The target is an Hsp20/alpha crystallin family domain-containing protein from Rhabditida, with this sequence: MSAIPVDHDGGQWDWPLQHNDGVVNVTNTKEKFEVGLDVQFFTPNEIEVKVAGNDLLINCRHESRADQHGTVTREVHRAYKLPPDVDAASLKSHLSSRGVLTITAQKK

The starting design is an 85-residue minibinder: GTYWYFRFEKNGNKVIVKISEEKNGVRLTLEITTKKFKFLYRLYGENIPKKIAKKMAKRFFKELVRNGLLDEEEFKKFFNLSEFR

The site centers on a target strand running from Thr71 to Lys81. The binder lays its fourth strand alongside it, pairing through backbone hydrogen bonds, while its helix reaches two target loops, at His69 and Leu17. Every structure and binding effect described here is computed, not measured. Each mutant is compared with the parent sequence, meaning the best design up to that point.

## L43M

L43M is predicted to strengthen binding. Leu43, in the binder's pairing strand, lies against the target's Val72 and Arg74. Methionine keeps Val72 and trades Arg74 for Trp13, while the binder's Tyr41 picks up the target's Pro16. A longer, flexible hydrophobic side chain probably bridges the target's strand and N-terminal loop more easily. Met43 joins the parent sequence.

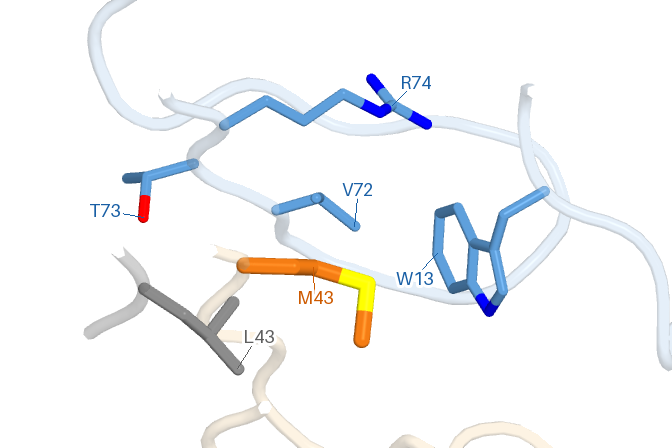
L43M near the target's Trp13, Val72 and Arg74, with the old side chain gray, the new one orange and target residues blue. Only one of the repeated predictions is pictured each time, with dashes for its possible hydrogen bonds; only those that persist from model to model count as bonds in the text.

## Y44I

The Y44I mutant is a poorer predicted binder. Either residue at this strand position makes the same backbone hydrogen bond to the target's Thr73. The losses come in the binder's helix, where Arg59 leaves the target's Trp15 and Phe60 leaves Leu17. The effect may be indirect, and the substitution is set aside.

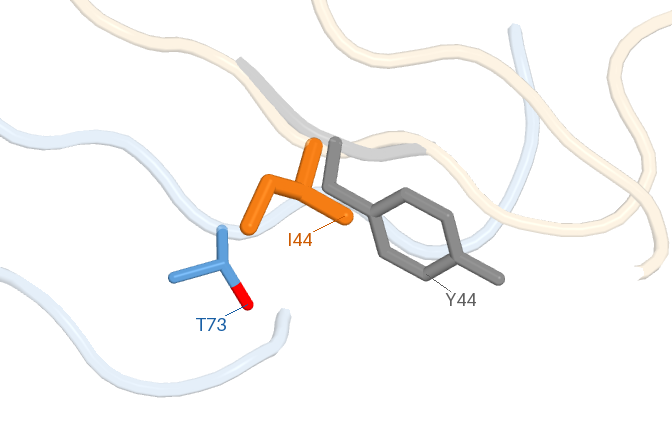
Y44I beside the target's Thr73.

## L40F

L40F is predicted to destabilize the complex. Like leucine, phenylalanine rests on the target's His77 and keeps the backbone hydrogen bond to it, and the larger ring also reaches Glu75. Since a contact is added and none lost, the contacts don't explain the decline. Leu40 stays.

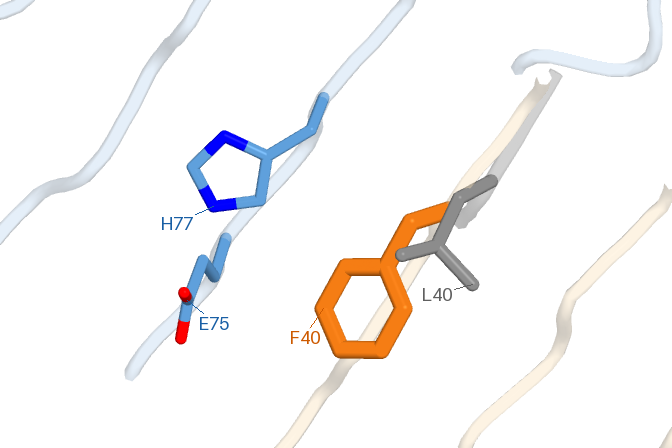
L40F with the target's Glu75 and His77.

## F37E+K38R+L40F+Y44I

Together, F37E+K38R+L40F+Y44I make a better predicted binder. The binder's Lys38 offers only a backbone hydrogen bond to the target's Ala79. Arg38 keeps it, adds further hydrogen bonding and packing there, and forms a salt bridge with the target's Asp55, despite the positive Lys81 nearby. In the adjoining binder loop, Glu37 gives up phenylalanine's contacts with the target's Asp21 and Tyr80. Phe40 and Ile44 make the contacts they made as single substitutions.

The pose also shifts, bringing the binder's Tyr41, Ile48 and Met56 onto the target's Trp15, Gly70 and His69, respectively, and breaking a backbone hydrogen bond to its Lys81. The salt bridge is a plausible source of the gain, but Arg38 is not tested alone. All four are carried forward, including two that are unfavorable individually.

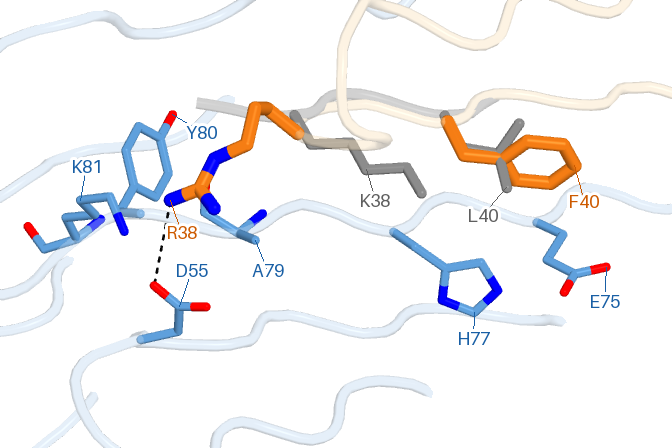
K38R and L40F near the target's Asp55, Glu75, His77, Ala79 and Lys81.

## I32Y+R38L+R66Q+L69K

This combination, I32Y+R38L+R66Q+L69K, is predicted to weaken binding. Tyr32, on the binder's third strand, settles against the target's Trp15 and Leu17, but Leu38 loses the Asp55 salt bridge and retains only the backbone bond to Ala79. Binder positions 66 and 69 have little target contact before or after. The lost charge pair may outweigh the new packing, though the four effects cannot be separated. None is kept.

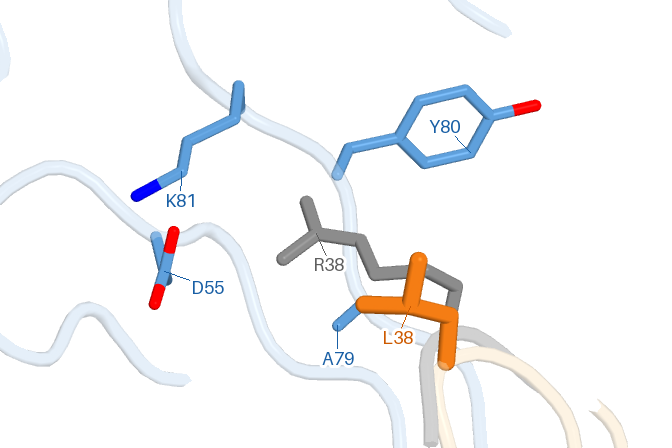
R38L near the target's Asp55, Ala79 and Lys81.

## M43N

M43N gives a much poorer predicted binder. Methionine sits against the target's Val72, whereas the shorter, polar asparagine only grazes Val72, Thr73 and Arg74. The binder shifts, and its Arg59 and Glu63 both leave the target's Trp13. Position 43 appears to need hydrophobic bulk, so methionine remains.

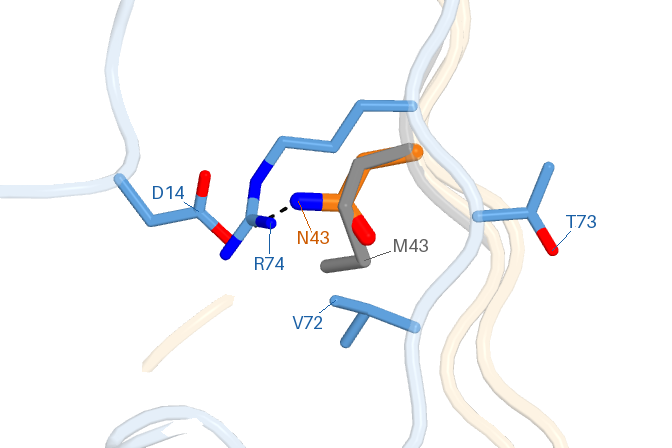
M43N among the target's Asp14, Val72, Thr73 and Arg74.

## I52L

I52L leaves predicted binding essentially unchanged. In the binder's helix, leucine makes fuller contact with the target's His69 than isoleucine does, while elsewhere the binder's Phe39 loses the target's Arg78. Either hydrophobic isomer seems acceptable, and the parent sequence keeps Ile52.

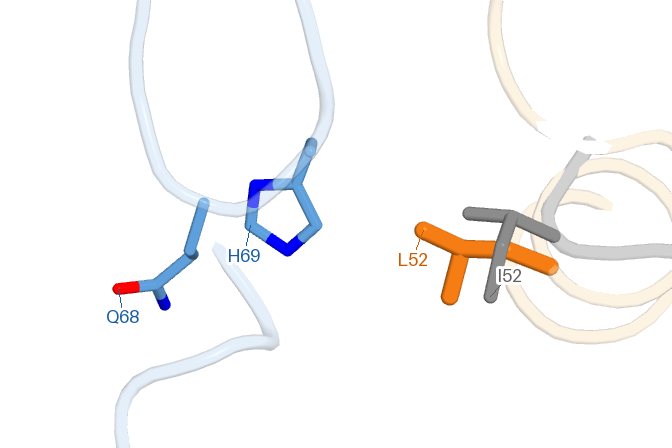
I52L next to the target's Gln68 and His69.

## P49R

P49R is predicted to destabilize the complex severely. Neither residue at this binder loop position makes steady contact with the target. Yet the pose moves, and the binder's Tyr41, Ile48 and Glu63 lose the target's Trp15, Gly70 and Trp13, respectively. Proline restricts the backbone, so it may hold the turn between strand and helix in a useful shape. It is retained.

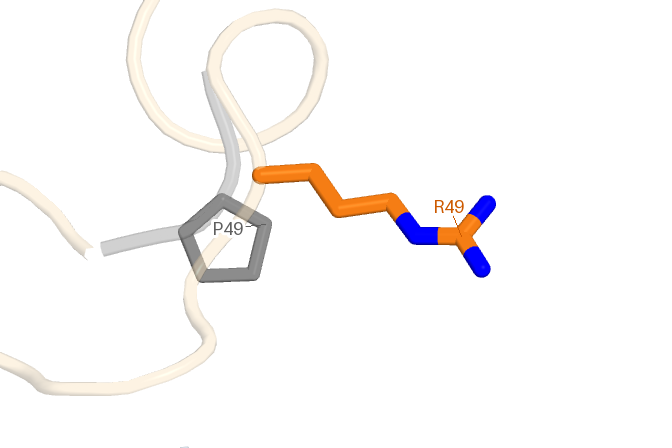
P49R, with the old binder laid onto the new pose and no target residue close enough to draw.

## R38Q+F40M+R59F+R66L

The R38Q+F40M+R59F+R66L mutant is a poorer predicted binder. Neutral Gln38 keeps the backbone bond to the target's Ala79 but cannot form the Asp55 salt bridge. Met40 covers Glu75 and His77 as phenylalanine does. In the binder's helix, Phe59 loses arginine's packing on the target's Trp13, Glu63 loses that tryptophan too, and position 66 still has no steady contact. Losses at either patch could be responsible, and the parent sequence stands.

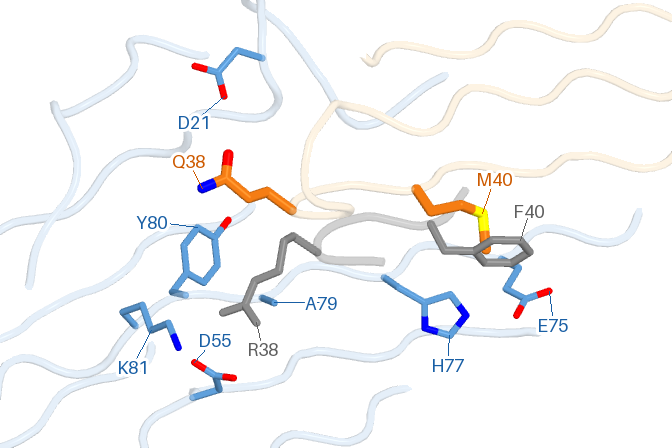
R38Q and F40M near the target's Asp55, Glu75, His77 and Ala79.

## M43G+G45V+E46I+L69I

M43G+G45V+E46I+L69I is predicted to weaken binding greatly. Gly43 has no side chain to set against the target's Val72. The binder's Val45 now touches that valine, Ile46 adds packing on the target's Thr71, and Ile69, like leucine, only brushes Leu17. Even so, the pose shifts and contacts with the target's Trp13, Trp15 and Gly70 are lost. Removing Met43 is a likely contributor, given the asparagine result, but is not isolated here. The set is dropped.

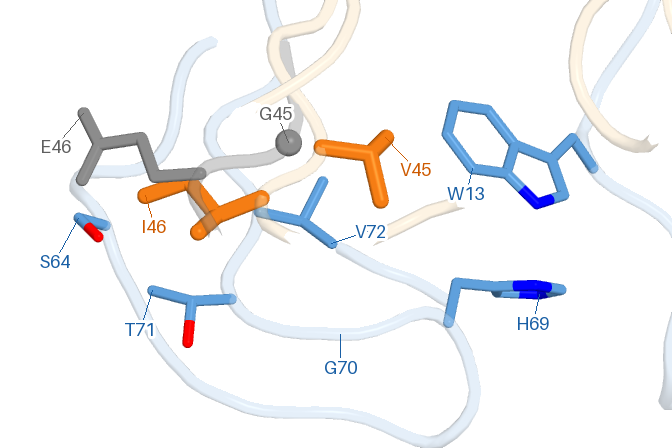
G45V and E46I near the target's His69, Thr71 and Val72.

## I48Q

With I48Q, predicted binding is far weaker. Ile48, at the end of the binder's pairing strand, lies against the target's Gly70, while glutamine finds no steady partner. The binder's Met56 also loses the target's His69, and Tyr41 loses Trp15. A branched hydrophobic side chain probably seats this end against the target loop better than a flexible amide can. Ile48 stays.

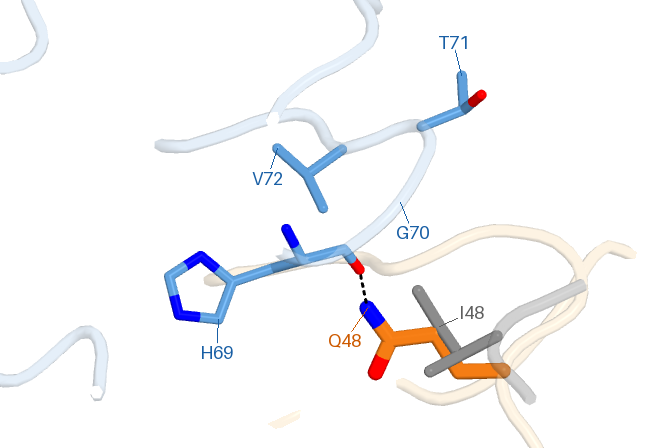
I48Q beside the target's His69, Gly70, Thr71 and Val72.

## N67S

N67S makes no appreciable difference to predicted binding. Asn67, in the binder's helix, rests on the target's Leu17, and the smaller serine only skims Leu17 and Trp15. That contact seems to contribute little, and the parent sequence is unchanged.

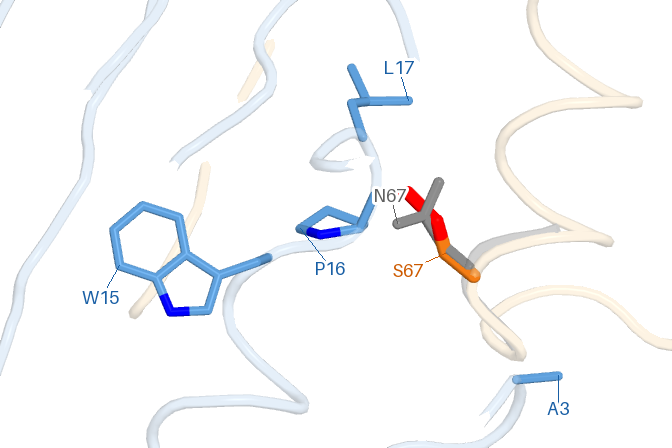
N67S near the target's Trp15, Pro16 and Leu17, with the old binder laid onto the new pose.

## G45R

G45R is predicted to stabilize the complex. Glycine, in the pairing strand, makes only glancing contact with the target's Thr71 and Val72. Arginine lies along Val72 and forms salt bridges with Asp14 and Asp67, linking two target loops. Those two acids presumably more than offset the like charge of the target's nearby Arg74.

Around it, the binder's Met43 gains the target's Asp14, Glu46 adds a hydrogen bond to Thr71, and Tyr41 moves from Trp15 to Val76. The Ile48 contact with Gly70 and the Glu63 contact with Trp13 disappear, so neither seems essential. Arg45 enters the parent sequence.

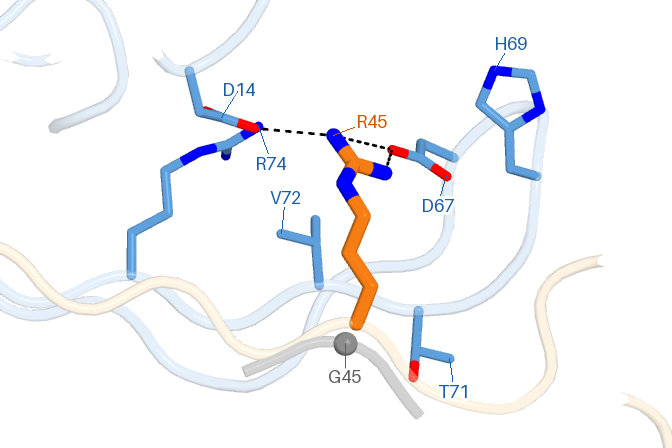
G45R among the target's Asp14, Asp67, Val72 and Arg74.

## E63M

The E63M substitution yields a poorer predicted binder. Glu63, in the helix, now lies against the target's Trp15, and methionine keeps that contact while adding Leu17. The binder's loop at positions 36 and 37 gains contacts too, including a salt bridge to the target's Arg78. However, the binder's Phe39 loses Leu17, Ile52 loses His69, and Glu46 loses its added hydrogen bond to Thr71. These mixed changes offer no clear explanation. Glu63 is kept.

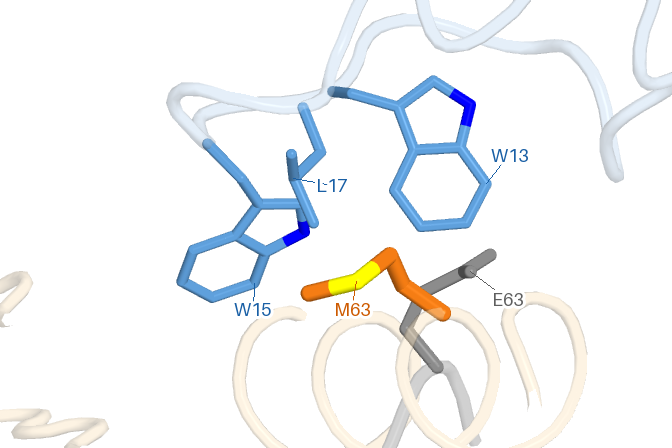
E63M near the target's Trp13, Trp15 and Leu17.

## E37Q+R38L+M43Q+R45P

E37Q+R38L+M43Q+R45P is predicted to weaken binding drastically. The mutant cannot be placed reliably on the target, so its contacts are unknown. It removes both arginines that pair with the target's Asp14, Asp55 and Asp67, and puts a polar group at position 43. Proline also lacks a backbone NH and tends to disrupt strands. Any of these could outweigh relieving the like-charge contact between the binder's Glu37 and the target's Asp21. None is adopted.

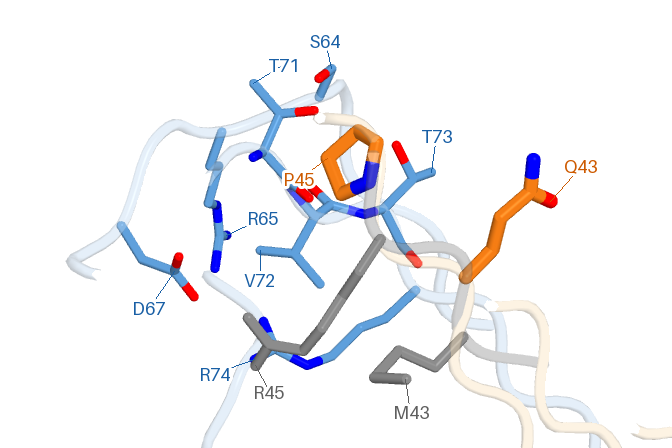
R45P and M43Q near the target's Asp67, Val72 and Arg74, with the mutant laid onto the earlier design's pose.

## I32L

Predicted binding is about the same with I32L. On the binder's third strand, isoleucine just reaches the target's Leu17, whereas leucine leans on Trp15. Meanwhile the binder's Tyr41 loses the target's Val76. The exchange looks roughly even, and Ile32 remains.

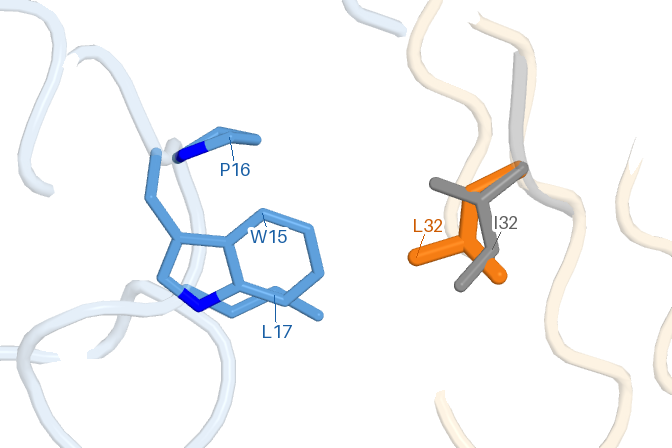
I32L beside the target's Trp15, Pro16 and Leu17.

## What the target wants

The best design carries F37E+K38R+L40F+L43M+Y44I+G45R. It is a far better predicted binder than the starting design, with a confidently modelled interface.

Its sequence is: GTYWYFRFEKNGNKVIVKISEEKNGVRLTLEITTKKERFFYRMIRENIPKKIAKKMAKRFFKELVRNGLLDEEEFKKFFNLSEFR

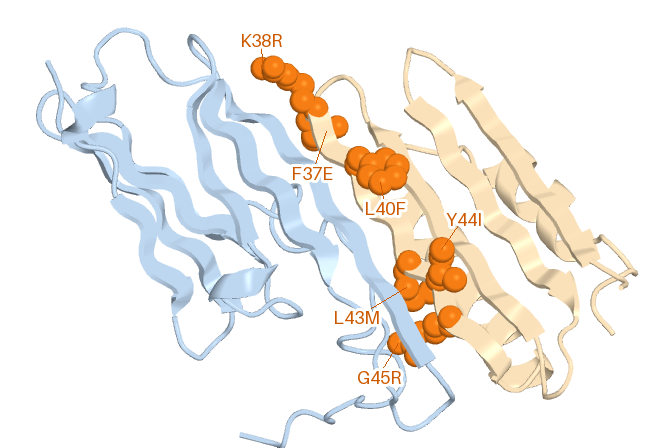
The final complex, with the target pale blue, the binder pale orange and side chains that differ from the start as orange spheres.

The predictions favor an intact binder strand whose positions 38, 40, 42, 44 and 46 make backbone hydrogen bonds to the target's Ala79, His77, Glu75, Thr73 and Thr71. Along it, they favor arginines that reach target acids. Arg45, between Asp14 and Asp67, has the most direct support. Arg38 pairs with Asp55 but is only ever changed alongside other positions, and Arg42 pairs with Glu75 but is never varied.

Hydrophobic side chains are favored at binder position 43, where methionine covers the target's Val72, and at 48, where isoleucine meets the His69 loop. In the final model, the binder's Phe39 and Tyr41 cover the target's Pro16 and Val76, while helix residues 59, 60, 63, 64 and 67 gather around its Trp13 and Trp15. Binder positions 32, 52 and 67 tolerate the conservative changes tried.

The predictions argue against polar amides at binder positions 43 and 48, against arginine in place of Pro49, and, less directly, against removing the arginines at 38 and 45. Extra packing alone is no reliable gain, as L40F and E63M show, and a substitution that is unfavorable by itself can still belong to a favorable combination.